The target is the copper-sensing transcriptional repressor CsoR from Ruegeria profundi: MTLDTRNSHPQISARLKRANGHLAKVIQMLDDQAPPADIAQQLFAVEKAIAIAKRVLIYDHIEHCLSPDGQSDSPDIESLKTITKYL

The starting binder is a nanobody, numbered sequentially along its chain: QVQLVETGGGLVQPGGSLKLSCAASGSISSFAEVGWYRQAPGKQRELVATMPSAGYTQSEDSVKGRFTISRDNAKNTVYLQMNSLKPEDTAVYYCNAMDDGRPPEDYWGQGTQVTVSS

Predicted starting complex, target first:
């Protein structure tokens, strides 16, 4: 994860990779017939990690679209409407 | 606005131990995740260990079994216990807290230098 707050794609990718590795462990727990409550707890954690990555992606896009880069192209309102559906 | 201040860095011999502390200006129990990252000269910052509010702690493979992340919510402090230190652990170590708000926000400390050298 970098200190560059205007480039969040590496952060998003890292979060998804960690969630993917965690999900693989949950699948192994199913194969190993671990207690259902333990599996559910870990699956909840994976779901939350993915949701965080999604929110980082969406809010980064919103911030980029509203950024005053000295050039004021009209924000793409339809793009913003579309992406916010997935919040 | 949350401020994070790391302490505990320094010079240590290979095989030695250090415990890093990260004091937060606000409650750490409300963050979705707290963690430690490090950056060696000329390299990208990398995750060392992270402690999500839900689920397992996760550590970079090169530090597993040697470094342990922990926290004390009453003191609003996050720790990194570093054992069996190696020269390749030399880096600036940064504390991180992630607030899963709307929008999500990362907070970073200024970093503390750890140097492992004989």

The site is largely helical and mixes positive side chains with nonpolar ones. At the start, the nanobody's CDR1 and CDR3 loops form salt bridges with target Arg15, CDR2 lies near target His22 and Gln42, and CDR3 extends over target Ile52, Arg55, Val56 and Tyr59. All structures and changes in binding here come from computation, with none measured. Each trial makes one or more swaps in the incumbent, the best nanobody so far.

What happens when the first trial changes Glu105 to Leu? The variant is a poorer predicted binder, and the model cannot place it reliably. This CDR3 glutamate has no lasting contact with the target, so contacts do not explain the decline.

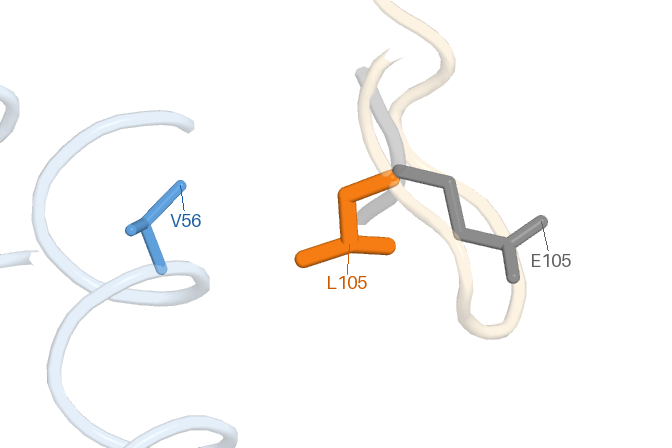
Glu105 to Leu, laid onto the earlier pose near target Val56, with the old side chain gray, the new one orange and target residues blue. Each close-up shows one of several predicted models, with close polar atoms joined by dashes; the discussion ignores those that don't recur across predictions.

How do Asp100 to Glu and Asp106 to Tyr fare together in CDR3? The result is far inferior by the score. In the incumbent, Asp100 pairs with target Arg55 and Asp106 with target Arg15. Lengthening one acid and removing the other may upset both salt bridges, though the new pose is too uncertain to tell.

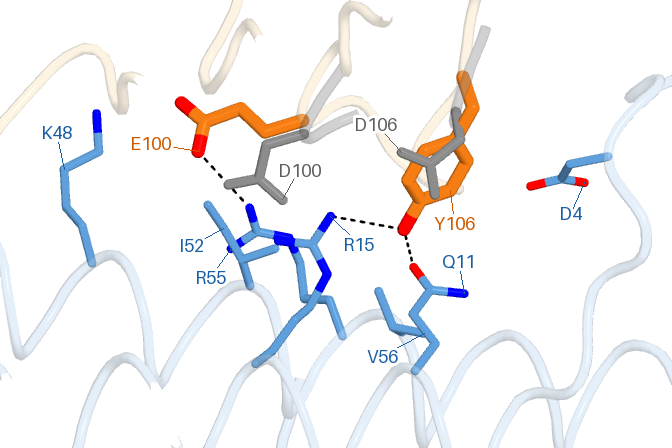
Asp100 to Glu and Asp106 to Tyr, with target Arg15, Lys48, Ile52 and Arg55.

What about Ala32 to Leu, Met98 to Glu and Asp106 to Glu? This nanobody is less likely to bind, by the model, and has no dependable pose. It gives up the CDR3 methionine that rests against target Arg15 and Ile52, lengthens an acid paired with that arginine, and enlarges a CDR1 residue that only grazes the isoleucine. Their effects cannot be separated.

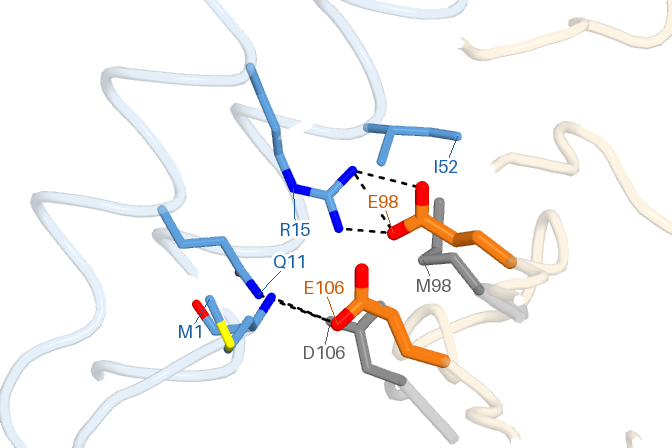
Asp106 to Glu and Met98 to Glu, with target Gln11, Arg15 and Ile52.

What comes of Gly55 to Ala with Tyr56 to His in CDR2? The score is about level, so the incumbent stays. The histidine keeps the tyrosine's contact with target His22 and trades target Gln42 for Lys25, while the alanine makes only glancing contact. Elsewhere, nanobody Glu33 gains a salt bridge to target Arg18, but nanobody Ala54 leaves target Ala45. Gains and losses seem to cancel.

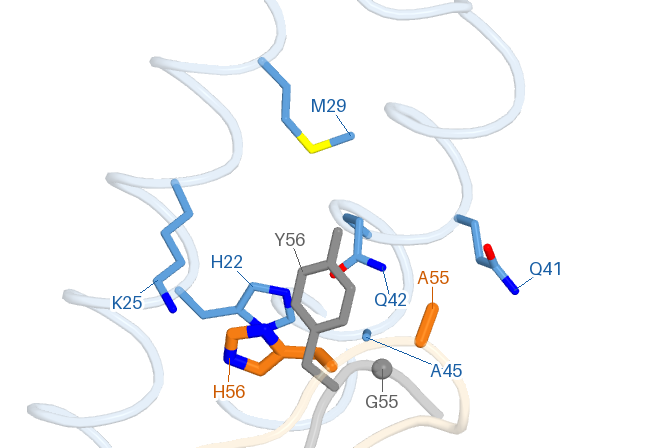
Tyr56 to His and Gly55 to Ala, with target His22, Lys25, Gln41 and Gln42.

Where do Glu33 to Lys, Gly55 to Leu and Tyr56 to Trp lead? They give a much poorer predicted binder that cannot be positioned with confidence. Glu33 in CDR1 pairs with target Arg15, so a lysine there could turn attraction into repulsion. The added bulk in CDR2 may also contribute.

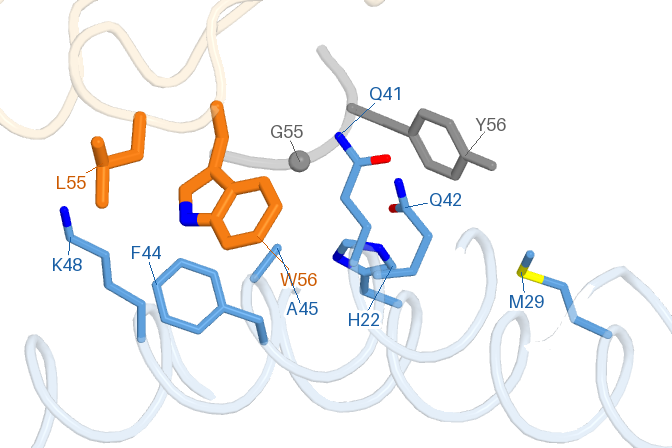
Tyr56 to Trp and Gly55 to Leu, laid onto the earlier pose, with target His22, Gln41, Gln42 and Ala45.

How does the model judge Glu33 to Trp with Ser53 to Asp? It finds binding less likely and settles on no clear pose. Tryptophan cannot replace the glutamate's salt bridge to target Arg15. An acid at CDR2 position 53, where serine brushes target Lys48, could in principle pair with that lysine, but no net benefit appears.

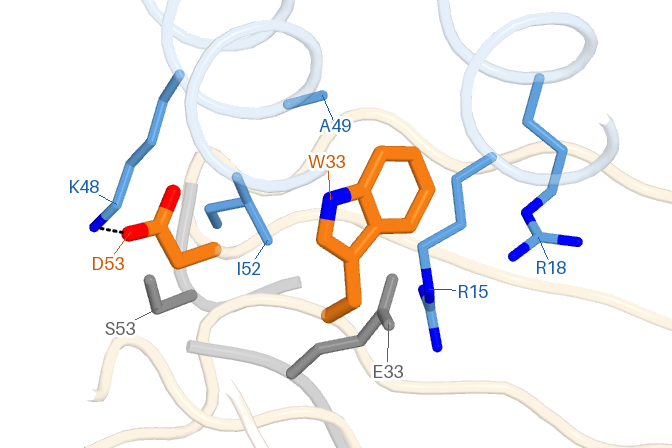
Glu33 to Trp and Ser53 to Asp, with target Arg15, Arg18 and Lys48.

What does Asp100 to Leu do alone? Predicted binding is essentially unchanged, and the swap is not kept. The salt bridge to target Arg55 goes, but leucine lies against target Lys48, Ala51, Ile52 and Arg55. The pose shifts, and nanobody Glu33 reaches target Arg18. Lysine and arginine have long nonpolar stems, so contact with them may offset the lost charge pair.

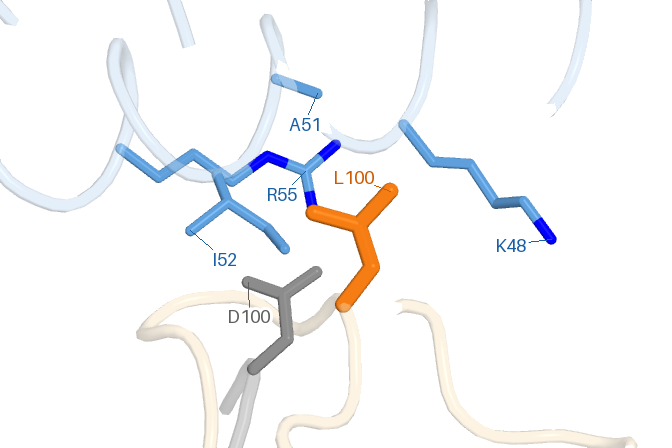
Asp100 to Leu, with target Lys48, Ala51, Ile52 and Arg55.

And Ser53 to Asn, Asp100 to Glu and Pro104 to Ile? By the score, this trial is greatly inferior, and its pose is unresolved. The incumbent's Pro104 nestles against target Arg55, Val56 and Tyr59, and its ring restrains CDR3. Losing that shape could be costly, although the lengthened acid at position 100 also features in an earlier steep decline.

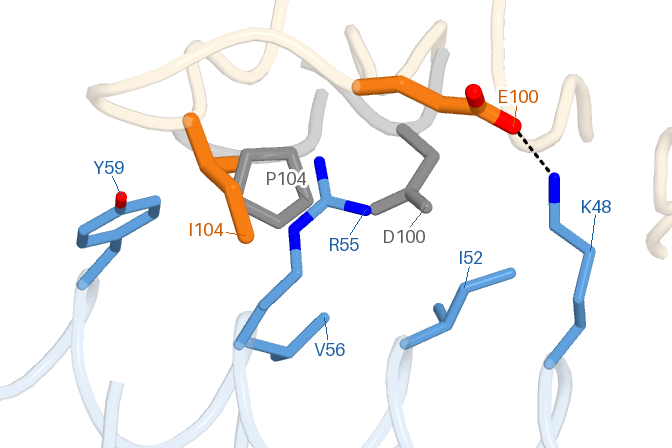
Pro104 to Ile and Asp100 to Glu, with target Ile52, Arg55, Val56 and Tyr59.

What follows from Tyr56 to Met and Pro103 to Ile? Binding becomes far less likely, by the model, which offers no trustworthy pose. The tyrosine meets target His22 and Gln42, and the proline meets target Tyr59. Both replacements are nonpolar, but they may lack the shape that the rings provide.

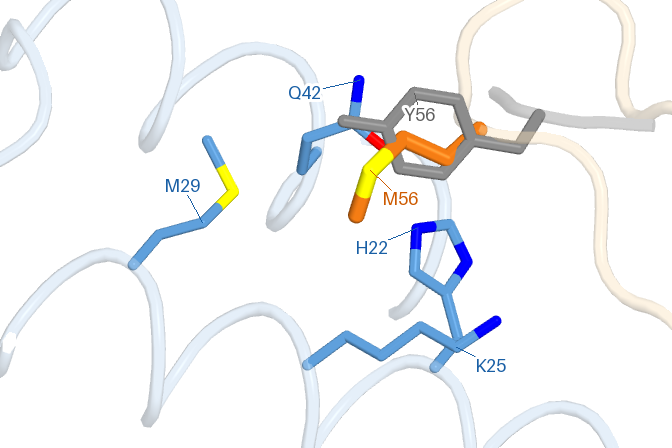
Tyr56 to Met, with target His22, Lys25, Met29 and Gln42.

What is the effect of Met98 to Ala by itself? A poorer predicted binder results, with uncertain placement. Alanine is probably too short to cover target Arg15 and Ile52 as methionine does, and in this design nothing appears to make up the difference.

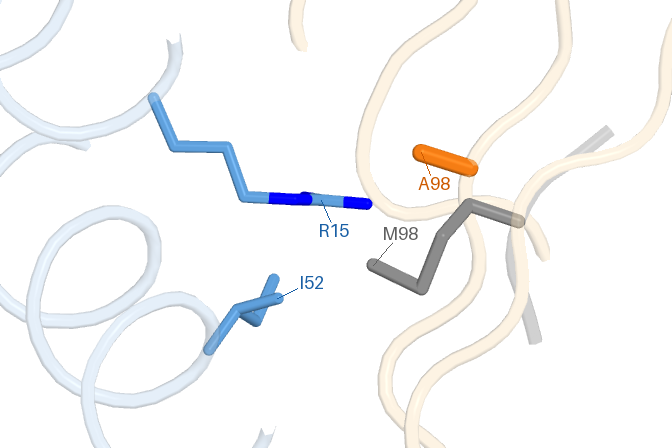
Met98 to Ala, with target Arg15 and Ile52.

How does Glu33 to Trp behave alongside Tyr56 to Val? The pair is inferior by the score and yields no reliable pose. It removes both an acid facing target Arg15 and a ring lying on target His22. Every replacement of Glu33 so far accompanies a decline, though always with other swaps.

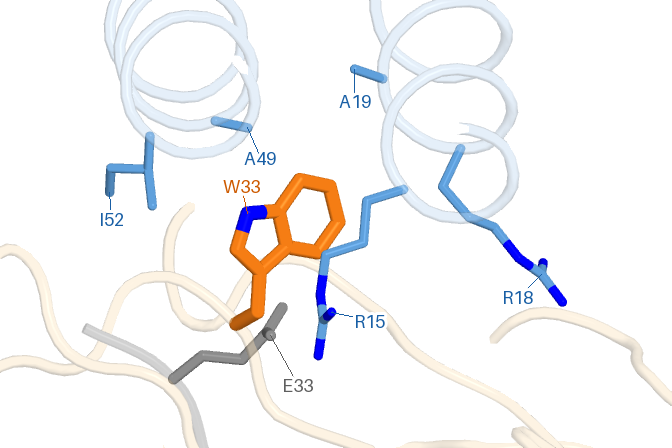
Glu33 to Trp, with target Arg15, Arg18 and Ile52.

What happens with Gly55 to Asp? This variant is a better predicted binder and becomes the incumbent. The aspartate only skims target Gln41 and Gln42, so its own contacts explain little. The pose shifts, however: nanobody Ala32 meets target Lys48, Glu33 pairs with target Arg18, and the Gly101 backbone hydrogen-bonds to target Arg55, while CDR2 loses some contact with target Gln42 and Ala45. The benefit may come from this reseating as a whole.

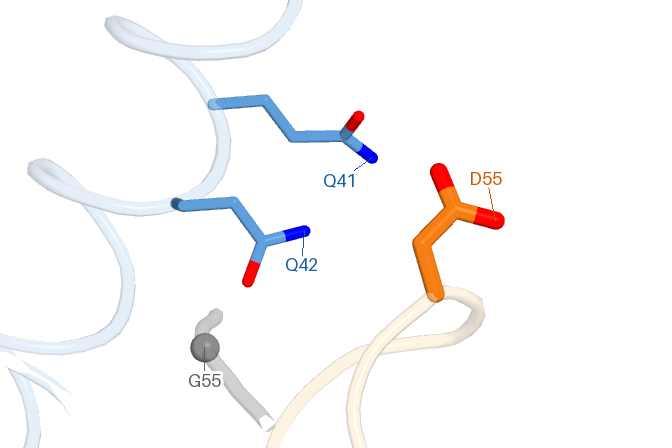
Gly55 to Asp, with the old binder laid onto the new pose beside target Gln41 and Gln42.

What do Thr50 to Ile and Tyr56 to Arg bring to CDR2? The design is less likely to bind, by the model. Isoleucine makes fuller contact with target Arg18, but that arginine loses its salt bridge to nanobody Glu33 and its backbone hydrogen bond to nanobody Gln58. The new Arg56 keeps target His22 but drops target Lys25, a like charge. These losses seem to outweigh new polar contacts with target Gln41 and Lys48.

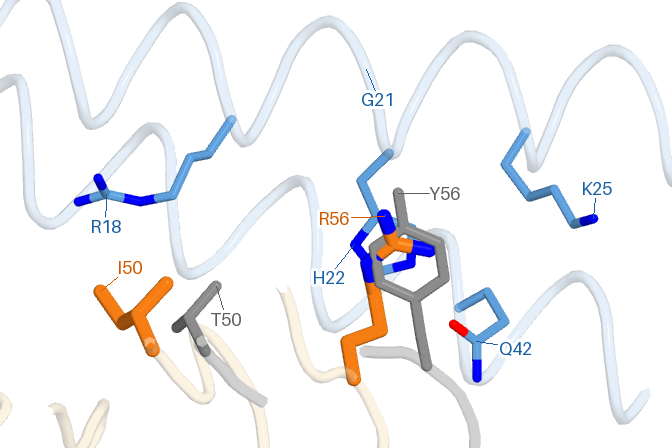
Tyr56 to Arg and Thr50 to Ile, with target Arg18, His22 and Lys25.

How do Ala32 to Phe, Pro52 to Val and Met98 to Asp turn out? The combination is superior by the score, and all three are carried forward. Where alanine reached only target Lys48, the phenyl ring spreads across target Ala45, Lys48, Ala49 and Ile52. Asp98 gives up methionine's nonpolar contacts for a salt bridge to target Arg15, while Val52 in CDR2 stays peripheral. Nanobody Glu33 and Asp100 lose their bridges to target Arg15 and Arg55, respectively. The ring may take over covering the target's isoleucine, freeing position 98 for a charge, but no swap is tested alone.

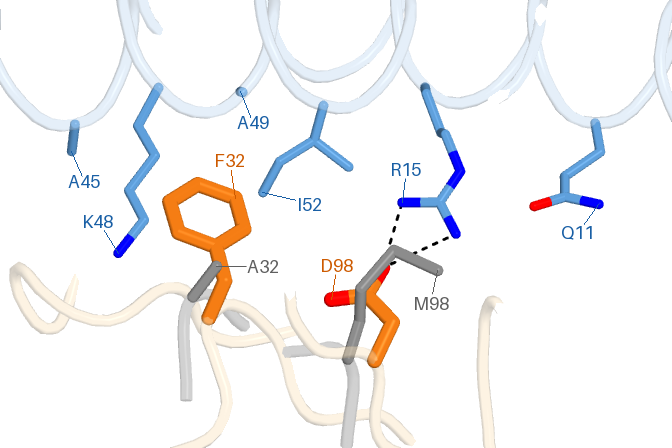
Ala32 to Phe and Met98 to Asp, with target Arg15, Ala45, Lys48, Ala49 and Ile52.

What about Asp55 to Gly together with Arg102 to Met? The model rates this nanobody more likely to bind, making it the new incumbent. Arg102 in CDR3 holds a positive charge near target Arg55, whereas the neutral methionine lies against both that residue and target Tyr59. Nanobody Asp100 now bridges to target Lys48 and Arg55 and regains target Ile52. Position 55 of the nanobody has no stable contact in either form, so relief of repulsion is a plausible, if unisolated, explanation.

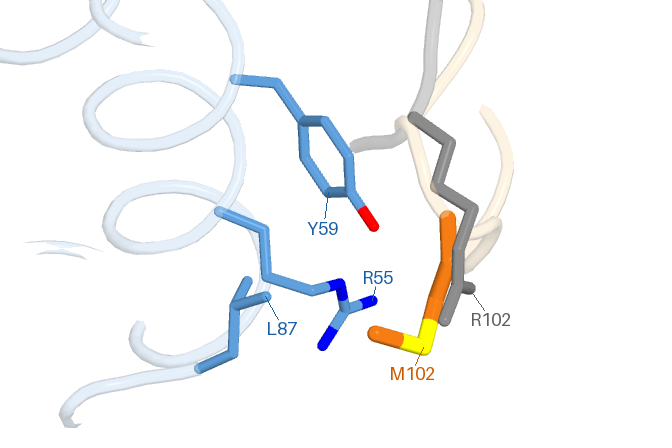
Arg102 to Met, with target Arg55, Tyr59 and Leu87.

What results from Phe32 to Tyr, Ala54 to Ser and Asp98 to Ala? The variant is a comparable predicted binder, and the incumbent stands. Tyrosine keeps most of the ring's contacts and hydrogen-bonds to the backbone of target Ala45, while serine adds a hydrogen bond to target Gln42. Ala98 cannot pair with target Arg15, but nanobody Asp106 does so instead, suggesting that these acids can substitute for each other.

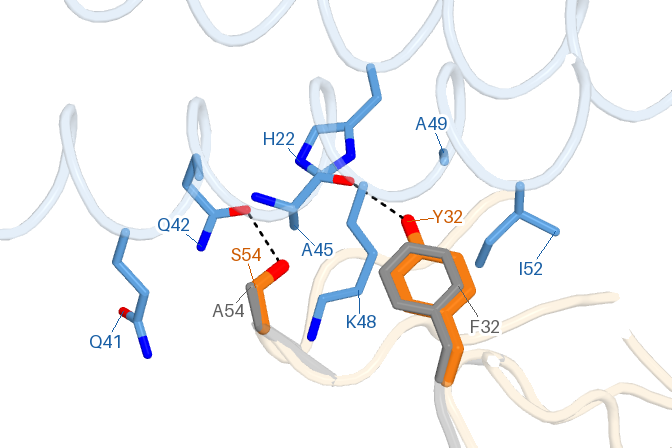
Phe32 to Tyr and Ala54 to Ser, with target Gln42, Ala45, Lys48 and Ile52.

How does the design respond to Gly101 to Pro and Pro103 to Val? It is far inferior by the score. The glycine's backbone hydrogen bond to target Arg55 and the old proline's contact with target Tyr59 both vanish. Neighbouring Asp100 also lets go of target Ile52 and Arg55. Glycine allows backbone angles that proline forbids, so the pair probably distorts CDR3.

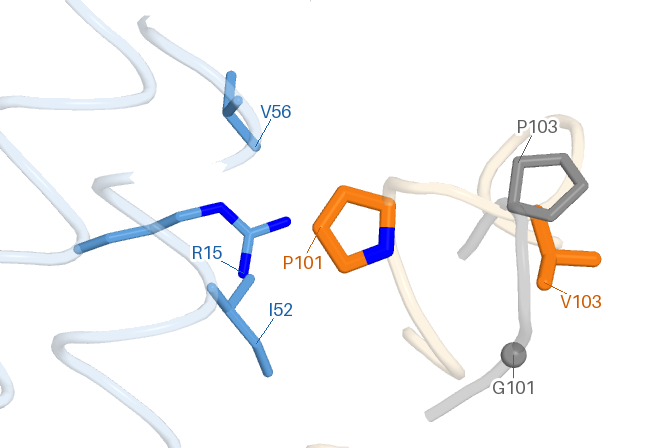
Gly101 to Pro and Pro103 to Val, with the old binder laid onto the new pose near target Arg15, Ile52 and Val56.

Where do Phe32 to Met, Tyr56 to His and Pro103 to Lys leave it? They make it a much poorer predicted binder. Methionine misses target Ala45, and histidine loses the tyrosine's contact and backbone hydrogen bond with target Gly21. Lysine still touches target Tyr59 but adds positive charge facing a positive surface, and nanobody Asp100 slips off target Ile52. Several small losses may add up.

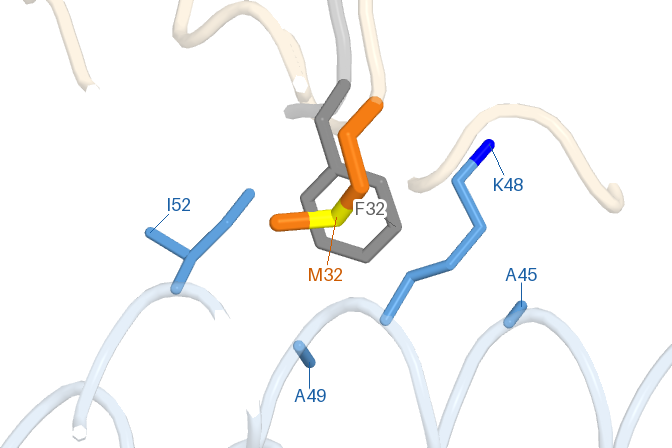
Phe32 to Met, with target Ala45, Lys48, Ala49 and Ile52.

What comes of Phe32 to Tyr, Val52 to Ile and Asp99 to Tyr? By the model, binding is much less likely. Tyr32 makes the same contacts as when it was tolerated, and the new isoleucine remains peripheral. Asp99 grazes target Ile52, but Tyr99 finds no lasting partner, and nanobody Asp100 and Gly101 both lose backbone hydrogen bonds to target Arg55. This hints at a disturbed CDR3, without proving which swap is responsible.

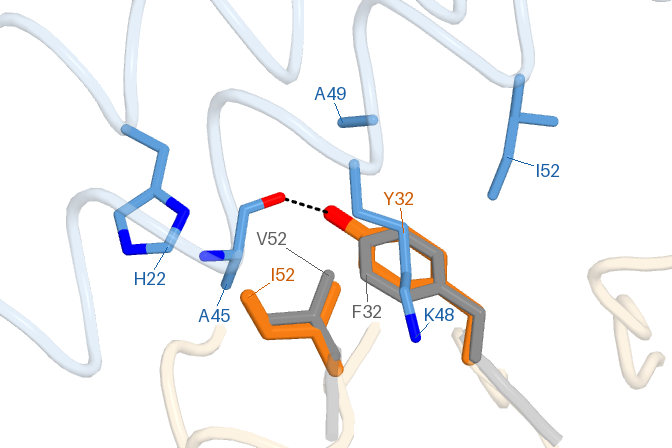
Phe32 to Tyr and Val52 to Ile, with target His22, Ala45, Lys48 and Ile52.

The best design overall carries Ala32 to Phe, Pro52 to Val, Met98 to Asp and Arg102 to Met, with Gly55 restored. It is a far better predicted binder than the start, though confidence in its interface is only moderate.

Its sequence is: QVQLVETGGGLVQPGGSLKLSCAASGSISSFFEVGWYRQAPGKQRELVATMVSAGYTQSEDSVKGRFTISRDNAKNTVYLQMNSLKPEDTAVYYCNADDDGMPPEDYWGQGTQVTVSS

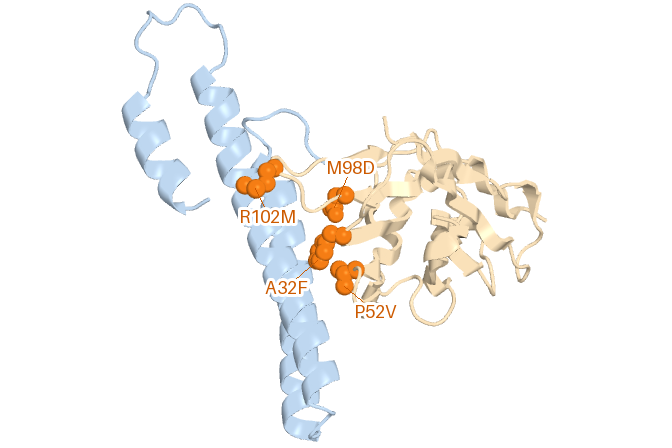
The final complex, with the target pale blue, the binder pale orange and side chains that differ from the start as orange spheres.

For this target, the predictions favor acids facing its positive residues: nanobody Glu33 at target Arg18, Asp98 or Asp106 at target Arg15, and Asp100 at target Lys48 and Arg55, although leucine at position 100 was neutral in the starting design. They favor an aromatic ring at nanobody position 32 over target Ala45, Ala49 and Ile52, and Tyr56 against target Gly21, His22 and Lys25. In CDR3, they favor Gly101, an uncharged Met102, and Pro103 and Pro104, which together fit along target Arg55, Val56 and Tyr59. They disfavor added positive charge facing this site, glutamate at position 100, and swaps likely to reshape CDR3, though most of that evidence comes from swaps made in combination.